Redesigning a minibinder against a cyanobacterial metal-binding protein

The surface this binder covers is a largely hydrophobic stretch of β-strands, bordered by a loop bearing a tryptophan and by a segment near the C-terminus. It belongs to a metal-binding protein from Cyanophyceae, possibly just one domain of it. The 84-residue minibinder lays its second and third helices across this surface.

Target sequence: MSKPVLFVCQSCNLSSQKDLEPPLGISLVNRLNEINSDKFVVQAIECLWMCERGCVVALCANNLPTYLFTDLPLHEIPEALVKFAELYLNSKGKFIPHSKLPQVLQSAHVARIPAIQAG

Starting binder: SDEKEIEAFLRILRDILAESERLLKEKGKNPDYRFDLEIAIRASRKMIEMIEANRKDPKKAKKLMKKYEGNLRLLRIIVKRISN

Here is the predicted structure of the unmutated complex.
């Protein structure tokens, strides 16, 4: 991949949120596409069957770690993700400390996979 | 042909599932790897199940394959990164 890819779950409404229109993930994808300035590719994905954790978002790039976020809050996420992507692109392969995440993302669960796994 | 495309997609998913299961046993003590591998296992199983259930209707199966392209792409990255 020549640009970072931001994978965003555009799940159907969860059983507890049947009345949301559009579903959280769909509005997240739409908003990200509106504010994306060519820094990364937004790739919509379907449910990863993690329904209890809400929308799943992952950020990947060559030679950078993979970040997977769950338990995302309902608002301010598109702007926070763009801000995080900027930090990510400047990280030079180091993990970003939790305290340096955009504030909105600090409530999320984060799983990290290094770009190159040490033996 | 449609059958070849469906088989190729399923083969990739089955490889992801098998590799994720192996990696979970080998590296699952790392909680970040365990979290991502459990997602890869669960998601690959469900995608296989959905495509297999629609195998006799190639139009529906290919629609699911297109729907799941992004999921597949992400799972391949996760597995490849952890396997290194």
């Amino acid at each position: 991949m020549s640009k970072p890819v931001l994978f965003v779950c555009q799940s159907c409404n969860l059983s507890s949120q049947k009345d949301l229109e559009p579903p959280l993930g769909i509005s997240l994808v739409n908003r990200l596409n509106e504010i994306n300035s060519d820094k990364f590719v937004v790739q919509a994905i379907e449910c990863l069957w993690m329904c209890e954790r809400g929308c799943v978002v992952a950020l990947c790039a060559n030679n950078l770690p993979t970040y997977l976020f769950t338990d995302l809050p309902l608002h301010e996420i598109p702007e926070a993700l763009v801000k995080f992507a900027e930090l990510y692109l400047n990280s030079k392969g180091k993990f970003i400390p939790h305290s340096k995440l955009p504030q909105v993302l600090q409530s999320a669960h984060v799983a990290r996979i290094p770009a190159i796994q040490a033996g | 042909s449609d059958e070849k495309e469906i088989e190729a997609f399923l083969r990739i998913l089955r490889d992801i599932l098998a590799e994720s299961e192996r990696l979970l046993k080998e590296k699952g003590k790392n909680p970040d790897y365990r979290f991502d591998l459990e997602i890869a296992i669960r998601a690959s199983r469900k995608m296989i199940e959905m495509i297999e259930a629609n195998r006799k209707d190639p139009k529906k199966a290919k629609k699911l394959m297109k729907k799941y392209e992004g999921n597949l792409r992400l799972l391949r990255i996760i597995v490849k990164r952890i396997s290194n």

Every gain, loss and neutral effect described here is a computed estimate, as is every structure, and none has been measured. Each trial mutates the template, meaning the best design so far, and is compared with it. Mutations are always in the binder, and target residues are identified as such.

Trial 1 is K67R/R81E, both in helix 3. K67 rests against target E46, while R81 hydrogen-bonds to target T66 and the backbone of target A61 and L64. The pair is predicted to be severely damaging, and the variant has no reliable placement on the target. Arginine donates hydrogen bonds to backbone carbonyls and charged glutamate cannot, so R81E is the likelier cause, though K67R cannot be cleared.

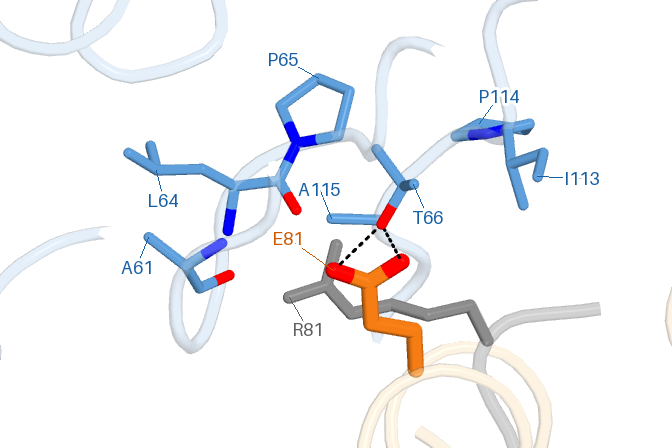
R81E beside target A61, L64 and T66, with the old side chain in gray, the new one in orange and the target's residues in blue. Throughout, dashed lines are the polar contacts of just the one model drawn; the description keeps to bonds found in a majority of the models.

Trial 2 combines D32R in helix 2 with I77F in helix 3. D32 touches target A111 and R112 and hydrogen-bonds to the latter's backbone, and I77 lies against target M1, F7 and C60. Together the mutations are predicted to be highly damaging, leaving the binding mode uncertain. An arginine could repel target R112, and a phenyl ring could be too big for the isoleucine's place. Either might be responsible.

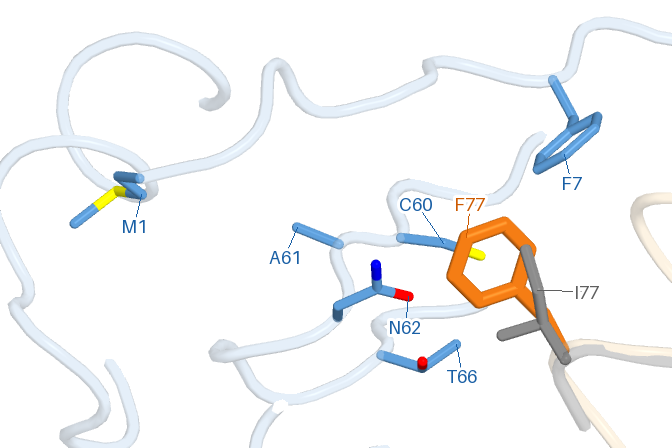
I77F among target M1, F7 and C60.

Trial 3, Y68K, replaces a helix 3 tyrosine that leans on target E46 and W49. This single mutation is predicted to be very damaging, and no dependable complex emerges. Lysine might seem a natural partner for the glutamate, but the inference is that a broad aromatic ring beside the tryptophan is worth more than a possible salt bridge.

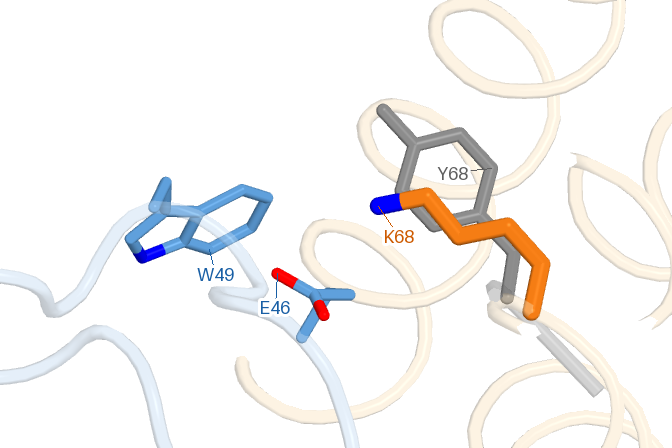
Y68K next to target E46 and W49.

In trial 4, D36L/L74N, the original D36 in helix 2 touches target I113, and L74 in helix 3 sits on the strand residues F7 and A58 of the target. The combination is predicted to be severely damaging, with no trustworthy docked arrangement. Placing a polar amide on a hydrophobic patch is a plausible cause, although its effect cannot be separated from that of D36L.

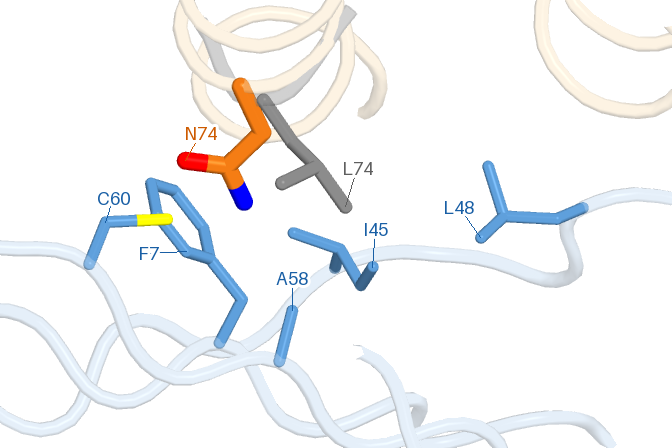
L74N near target F7 and A58, with the variant laid onto the earlier design's pose.

Trial 5 makes A43S in helix 2, where the alanine nestles against target L48 and W49. The mutation is predicted to be tolerated, performing about as well as the template, which is kept. Serine touches the same residues, though binder R73 loses its hydrogen bond to target Q43. A hydroxyl is apparently a small enough addition to fit here.

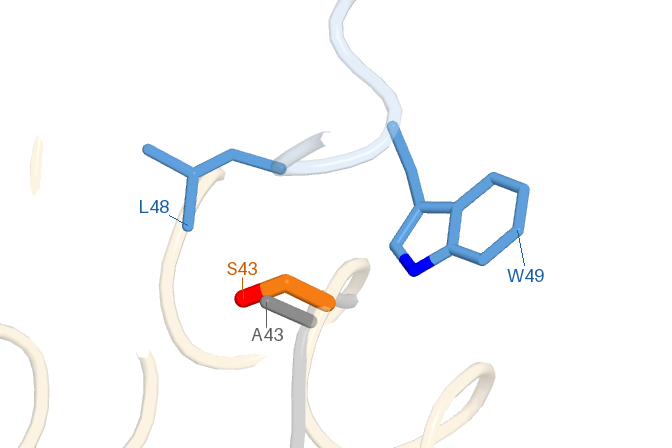
A43S against target L48 and W49.

Trial 6 is M50I/N84H. Neither the binder's M50, in helix 2, nor N84, at its C-terminus, has a consistent contact with the target. The pair is predicted to be advantageous. I50 now reaches target W49, and H84 settles against target I116. Both seem to extend the interface at its edges, through a branched aliphatic group and a ring respectively, but neither can take the credit alone. This design becomes the template.

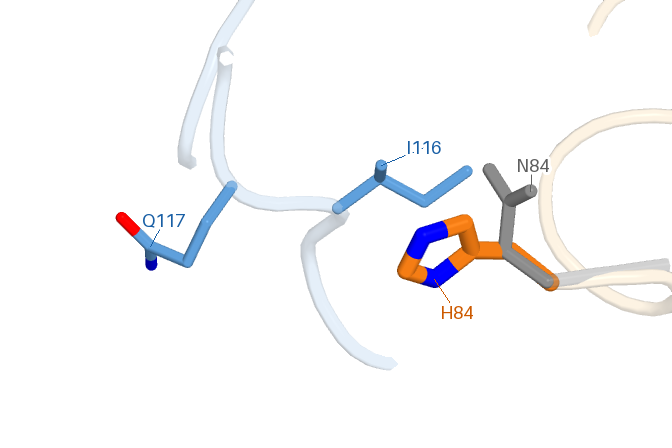
N84H beside target I116 and Q117.

Trial 7 returns to helix 3 with R81Q. In the current template the arginine hydrogen-bonds to target T66 and the backbone of target A61 and L64, and also touches target I116. Glutamine is predicted to be advantageous here. It keeps the bonds to T66 and L64, exchanges the A61 backbone for that of target P114, and lies against target I113 as well as I116. Binder D36 loses its contact with I113.

A shorter, neutral side chain probably suits this partly hydrophobic site while still donating hydrogen bonds. The nearly identical shape of glutamate, which lacks that donor, would then not be enough in trial 1. R81Q joins M50I/N84H in the template.

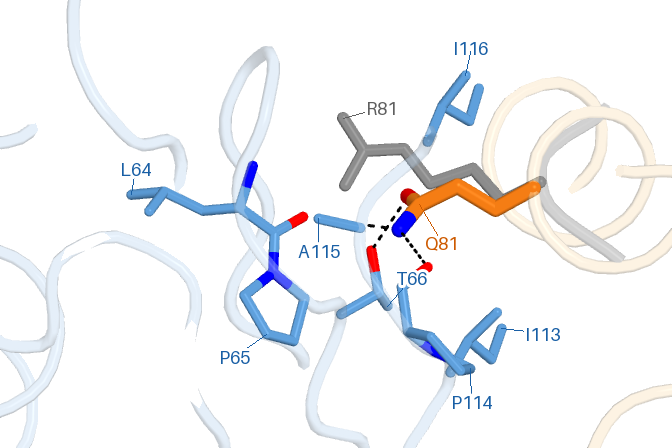
R81Q among target L64, T66, I113, P114 and I116.

Trial 8 tests I39M in helix 2, where isoleucine meets target L48, M50 and L68. The exchange is predicted to be tolerated, with no clear gain, and is not carried forward. Methionine touches the same residues, and binder N71 picks up a contact with target L48. This hydrophobic patch seems to accept either a branched or a flexible nonpolar side chain.

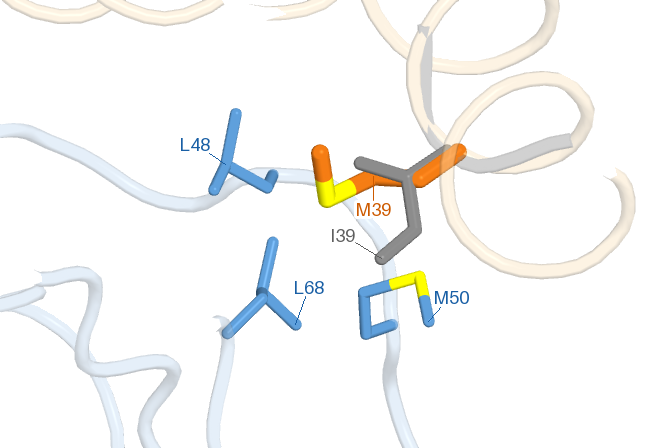
I39M against target L48, M50 and L68.

Trial 9, A43T, revisits the alanine next to target L48 and W49. Threonine is predicted to be plainly damaging. It only grazes target L48 and M50 and no longer holds W49. Binder R73 loses its bond to target Q43, but that also happens with serine, so it is a poor explanation. More likely, the extra methyl branch is awkward in a tight space, and β-branching is also less favorable in a helix.

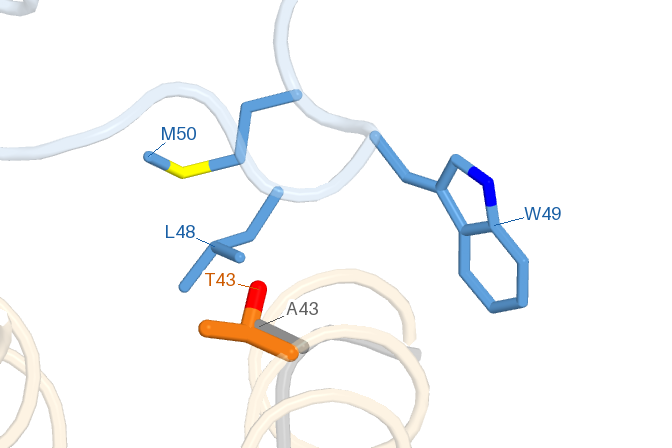
A43T near target L48, W49 and M50.

Trial 10 is E19N in helix 1, at a glutamate with no lasting target contact. It is predicted to be tolerated, leaving things essentially unchanged, and the template stays. Asparagine makes no steady contact either, so this position's charge presumably matters little to the interface.

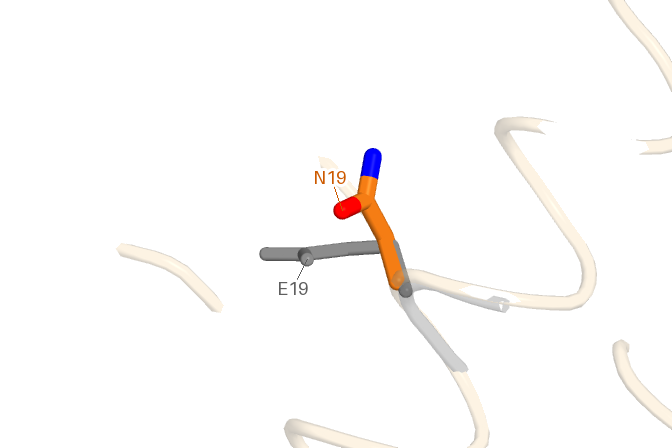
E19N, with no target residue close enough to be drawn.

Trial 11, I78V, shortens a helix 3 side chain that touches target I113. The smaller residue is predicted to be tolerated but no improvement, so it is not adopted. Valine still reaches I113. Elsewhere, binder D36 regains I113 and binder N71 meets target L48, while binder F35 lets go of target A111. The missing carbon appears dispensable.

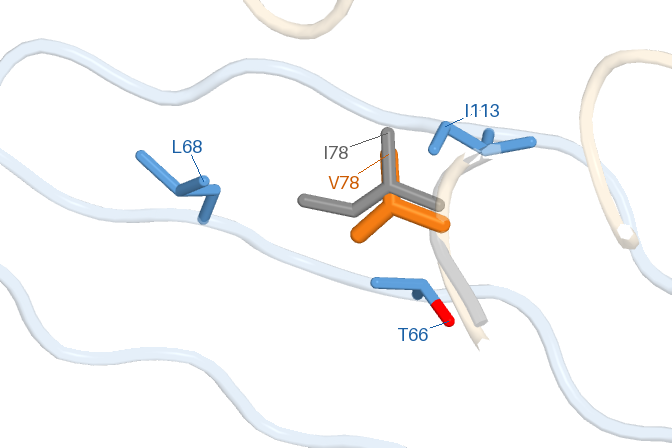
I78V near target T66, L68 and I113.

Trial 12 makes the same substitution one helical turn later, I82V, where the isoleucine also rests on target I113. This too is predicted to be tolerated, and the template is unchanged. Valine keeps the contact, and binder D36 touches I113 again. Either branched hydrophobic residue seems to cover this spot adequately.

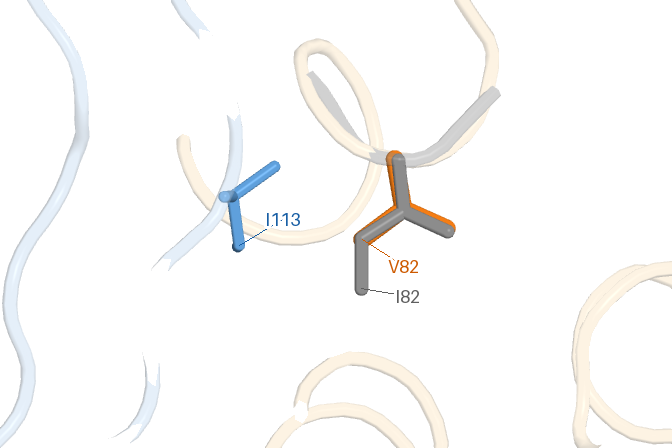
I82V beside target I113.

Trial 13 introduces A43M, again at the alanine facing target L48 and W49. The result is predicted to be severely damaging. Methionine touches target C47 instead, and the neighboring contacts rearrange. Binder F35 loses target M50, binder I39 loses target L48, and binder R42 loses its hydrogen bond to the backbone of target W49, while binder K46 and M47 now meet L48. The long side chain probably forces helix 2 out of its close fit with the loop, in keeping with the size limit that serine and threonine suggest.

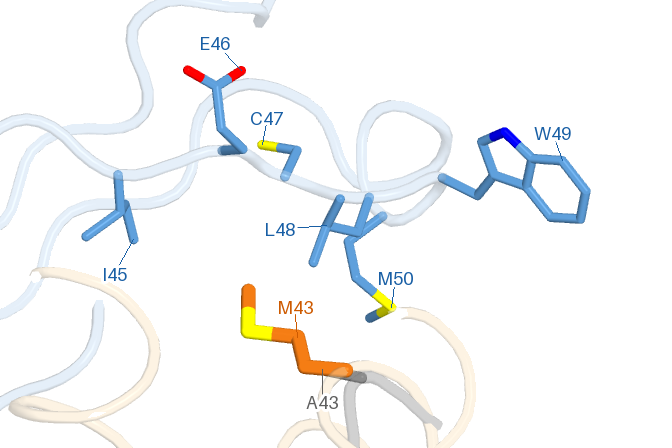
A43M beside the target segment from I45 to M50.

Trial 14 is F35L/I39M, both in helix 2. F35 spans target M50, L68, T70, H109 and A111, and I39 adjoins it on target L48, M50 and L68. The double mutation is predicted to be tolerated, without displacing the template. M39 keeps the isoleucine's partners. L35 retains M50 and L68 and adds target R53, but gives up T70, H109 and A111. Despite its wide reach, the aromatic ring appears replaceable by another hydrophobic group, at least alongside M39.

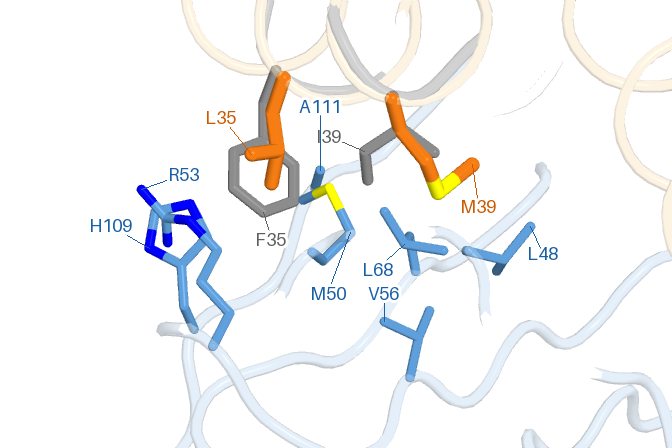
F35L and I39M near target L48, M50, R53, L68, H109 and A111.

Trial 15 pairs I39M with K80A. I39 sits on target L48, M50 and L68, whereas K80 in helix 3 just brushes target I116. The design is predicted to tolerate both, with no net change, and neither is kept. M39 behaves as before, and A80 has no regular target contact. Since I39M alone is also neutral, the lysine probably contributes little.

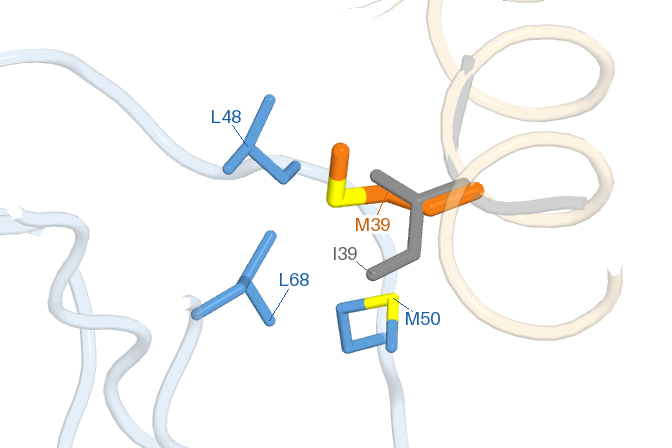
I39M with target L48, M50 and L68.

Trial 16, N71I, replaces a helix 3 asparagine that touches target E46 and hydrogen-bonds to the backbone of target E46 and C47. Isoleucine is predicted to be extremely damaging, and the binder's position can no longer be assigned with confidence. A hydrocarbon side chain cannot make those bonds and may leave polar backbone groups covered but unpaired. The asparagine likely fixes helix 3 against this loop.

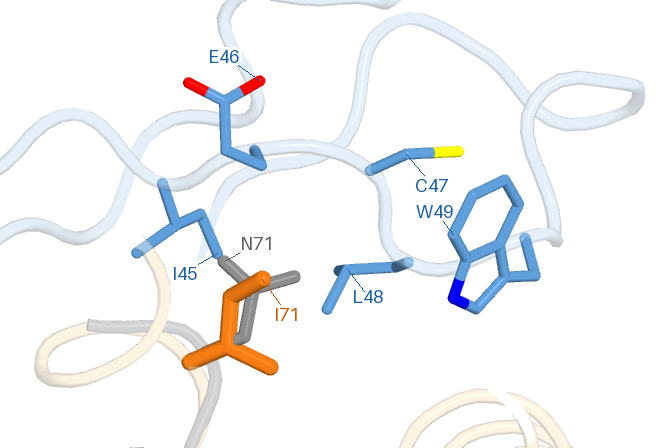
N71I alongside target E46, C47 and their neighbors.

Trial 17 combines F35L/A43M. In the template, F35 covers target M50, L68, T70, H109 and A111, and A43 faces target L48 and W49. The pair is predicted to be clearly damaging. L35 touches only H109 and A111, and M43 only L48. Binder I39 loses L48, and binder R42 and M47 no longer lie against W49. A43M is the probable culprit, given its effect alone, but the contacts do not explain why the drop is smaller here.

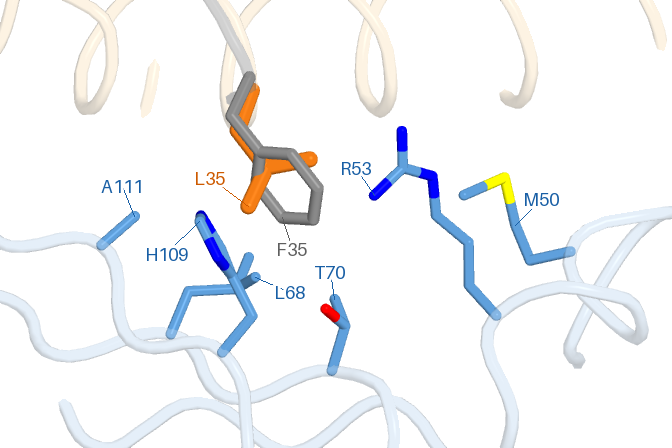
F35L near target M50, L68, H109 and A111.

Trial 18 is K46M/I77Y. K46 in helix 2 lies along target W49, and I77 in helix 3 contacts target M1, F7 and C60. A strongly damaging effect is predicted. M46 stays on W49, while Y77 keeps F7 and C60 but trades M1 for target A61. Farther away, binder D32 loses its bond to the backbone of target R112, binder Y33 loses target I113, and binder F35 loses target A111. A bulky ring at 77 may shift the whole binder, which would also fit trial 2, but neither aromatic substitution is tested alone.

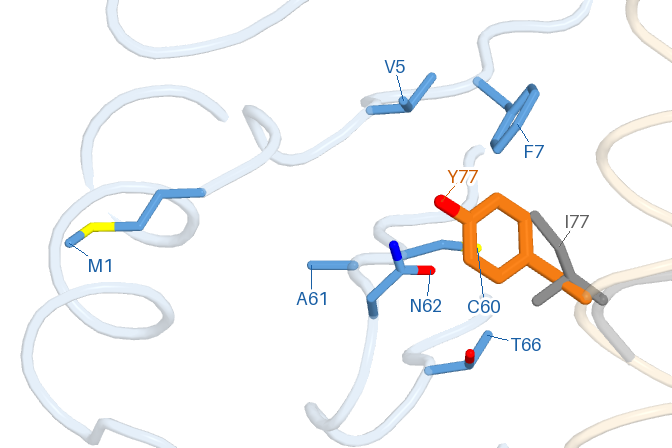
I77Y among target M1, F7, C60 and A61.

The best design overall is the template from trial 7, carrying M50I/R81Q/N84H. It is predicted to improve on the starting binder, and its interface is modelled with confidence.

Final binder: SDEKEIEAFLRILRDILAESERLLKEKGKNPDYRFDLEIAIRASRKMIEIIEANRKDPKKAKKLMKKYEGNLRLLRIIVKQISH

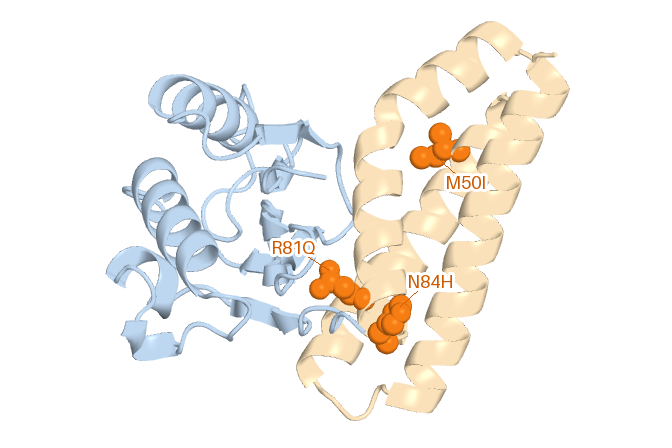
The final complex, with the target in pale blue, the binder in pale orange and the side chains that differ from the start as orange spheres.

The predictions favor a binder that fits closely around the target loop from E46 to M50. That means an aromatic Y68 beside target W49, a hydrogen-bonding N71 at the loop's backbone, and a very small residue at binder position 43, either alanine or serine. Lysine at 68, isoleucine at 71, and threonine or methionine at 43 are the choices to avoid. At the other side of the interface, neutral Q81 is favored over arginine for bonding to target L64, T66 and P114. I50 and H84, supported only as a pair, add coverage of target W49 and I116.

Between these sites the modelled interface is hydrophobic. Binder positions 35, 39, 78 and 82 accept the conservative nonpolar swaps tried, without gaining from them. L74 and I77 over the target's strands, and D32 beside target R112, are best retained. The evidence against a polar residue at 74, an aromatic at 77, arginine at 32 and glutamate at 81 comes only from paired mutations, so those cautions are less certain.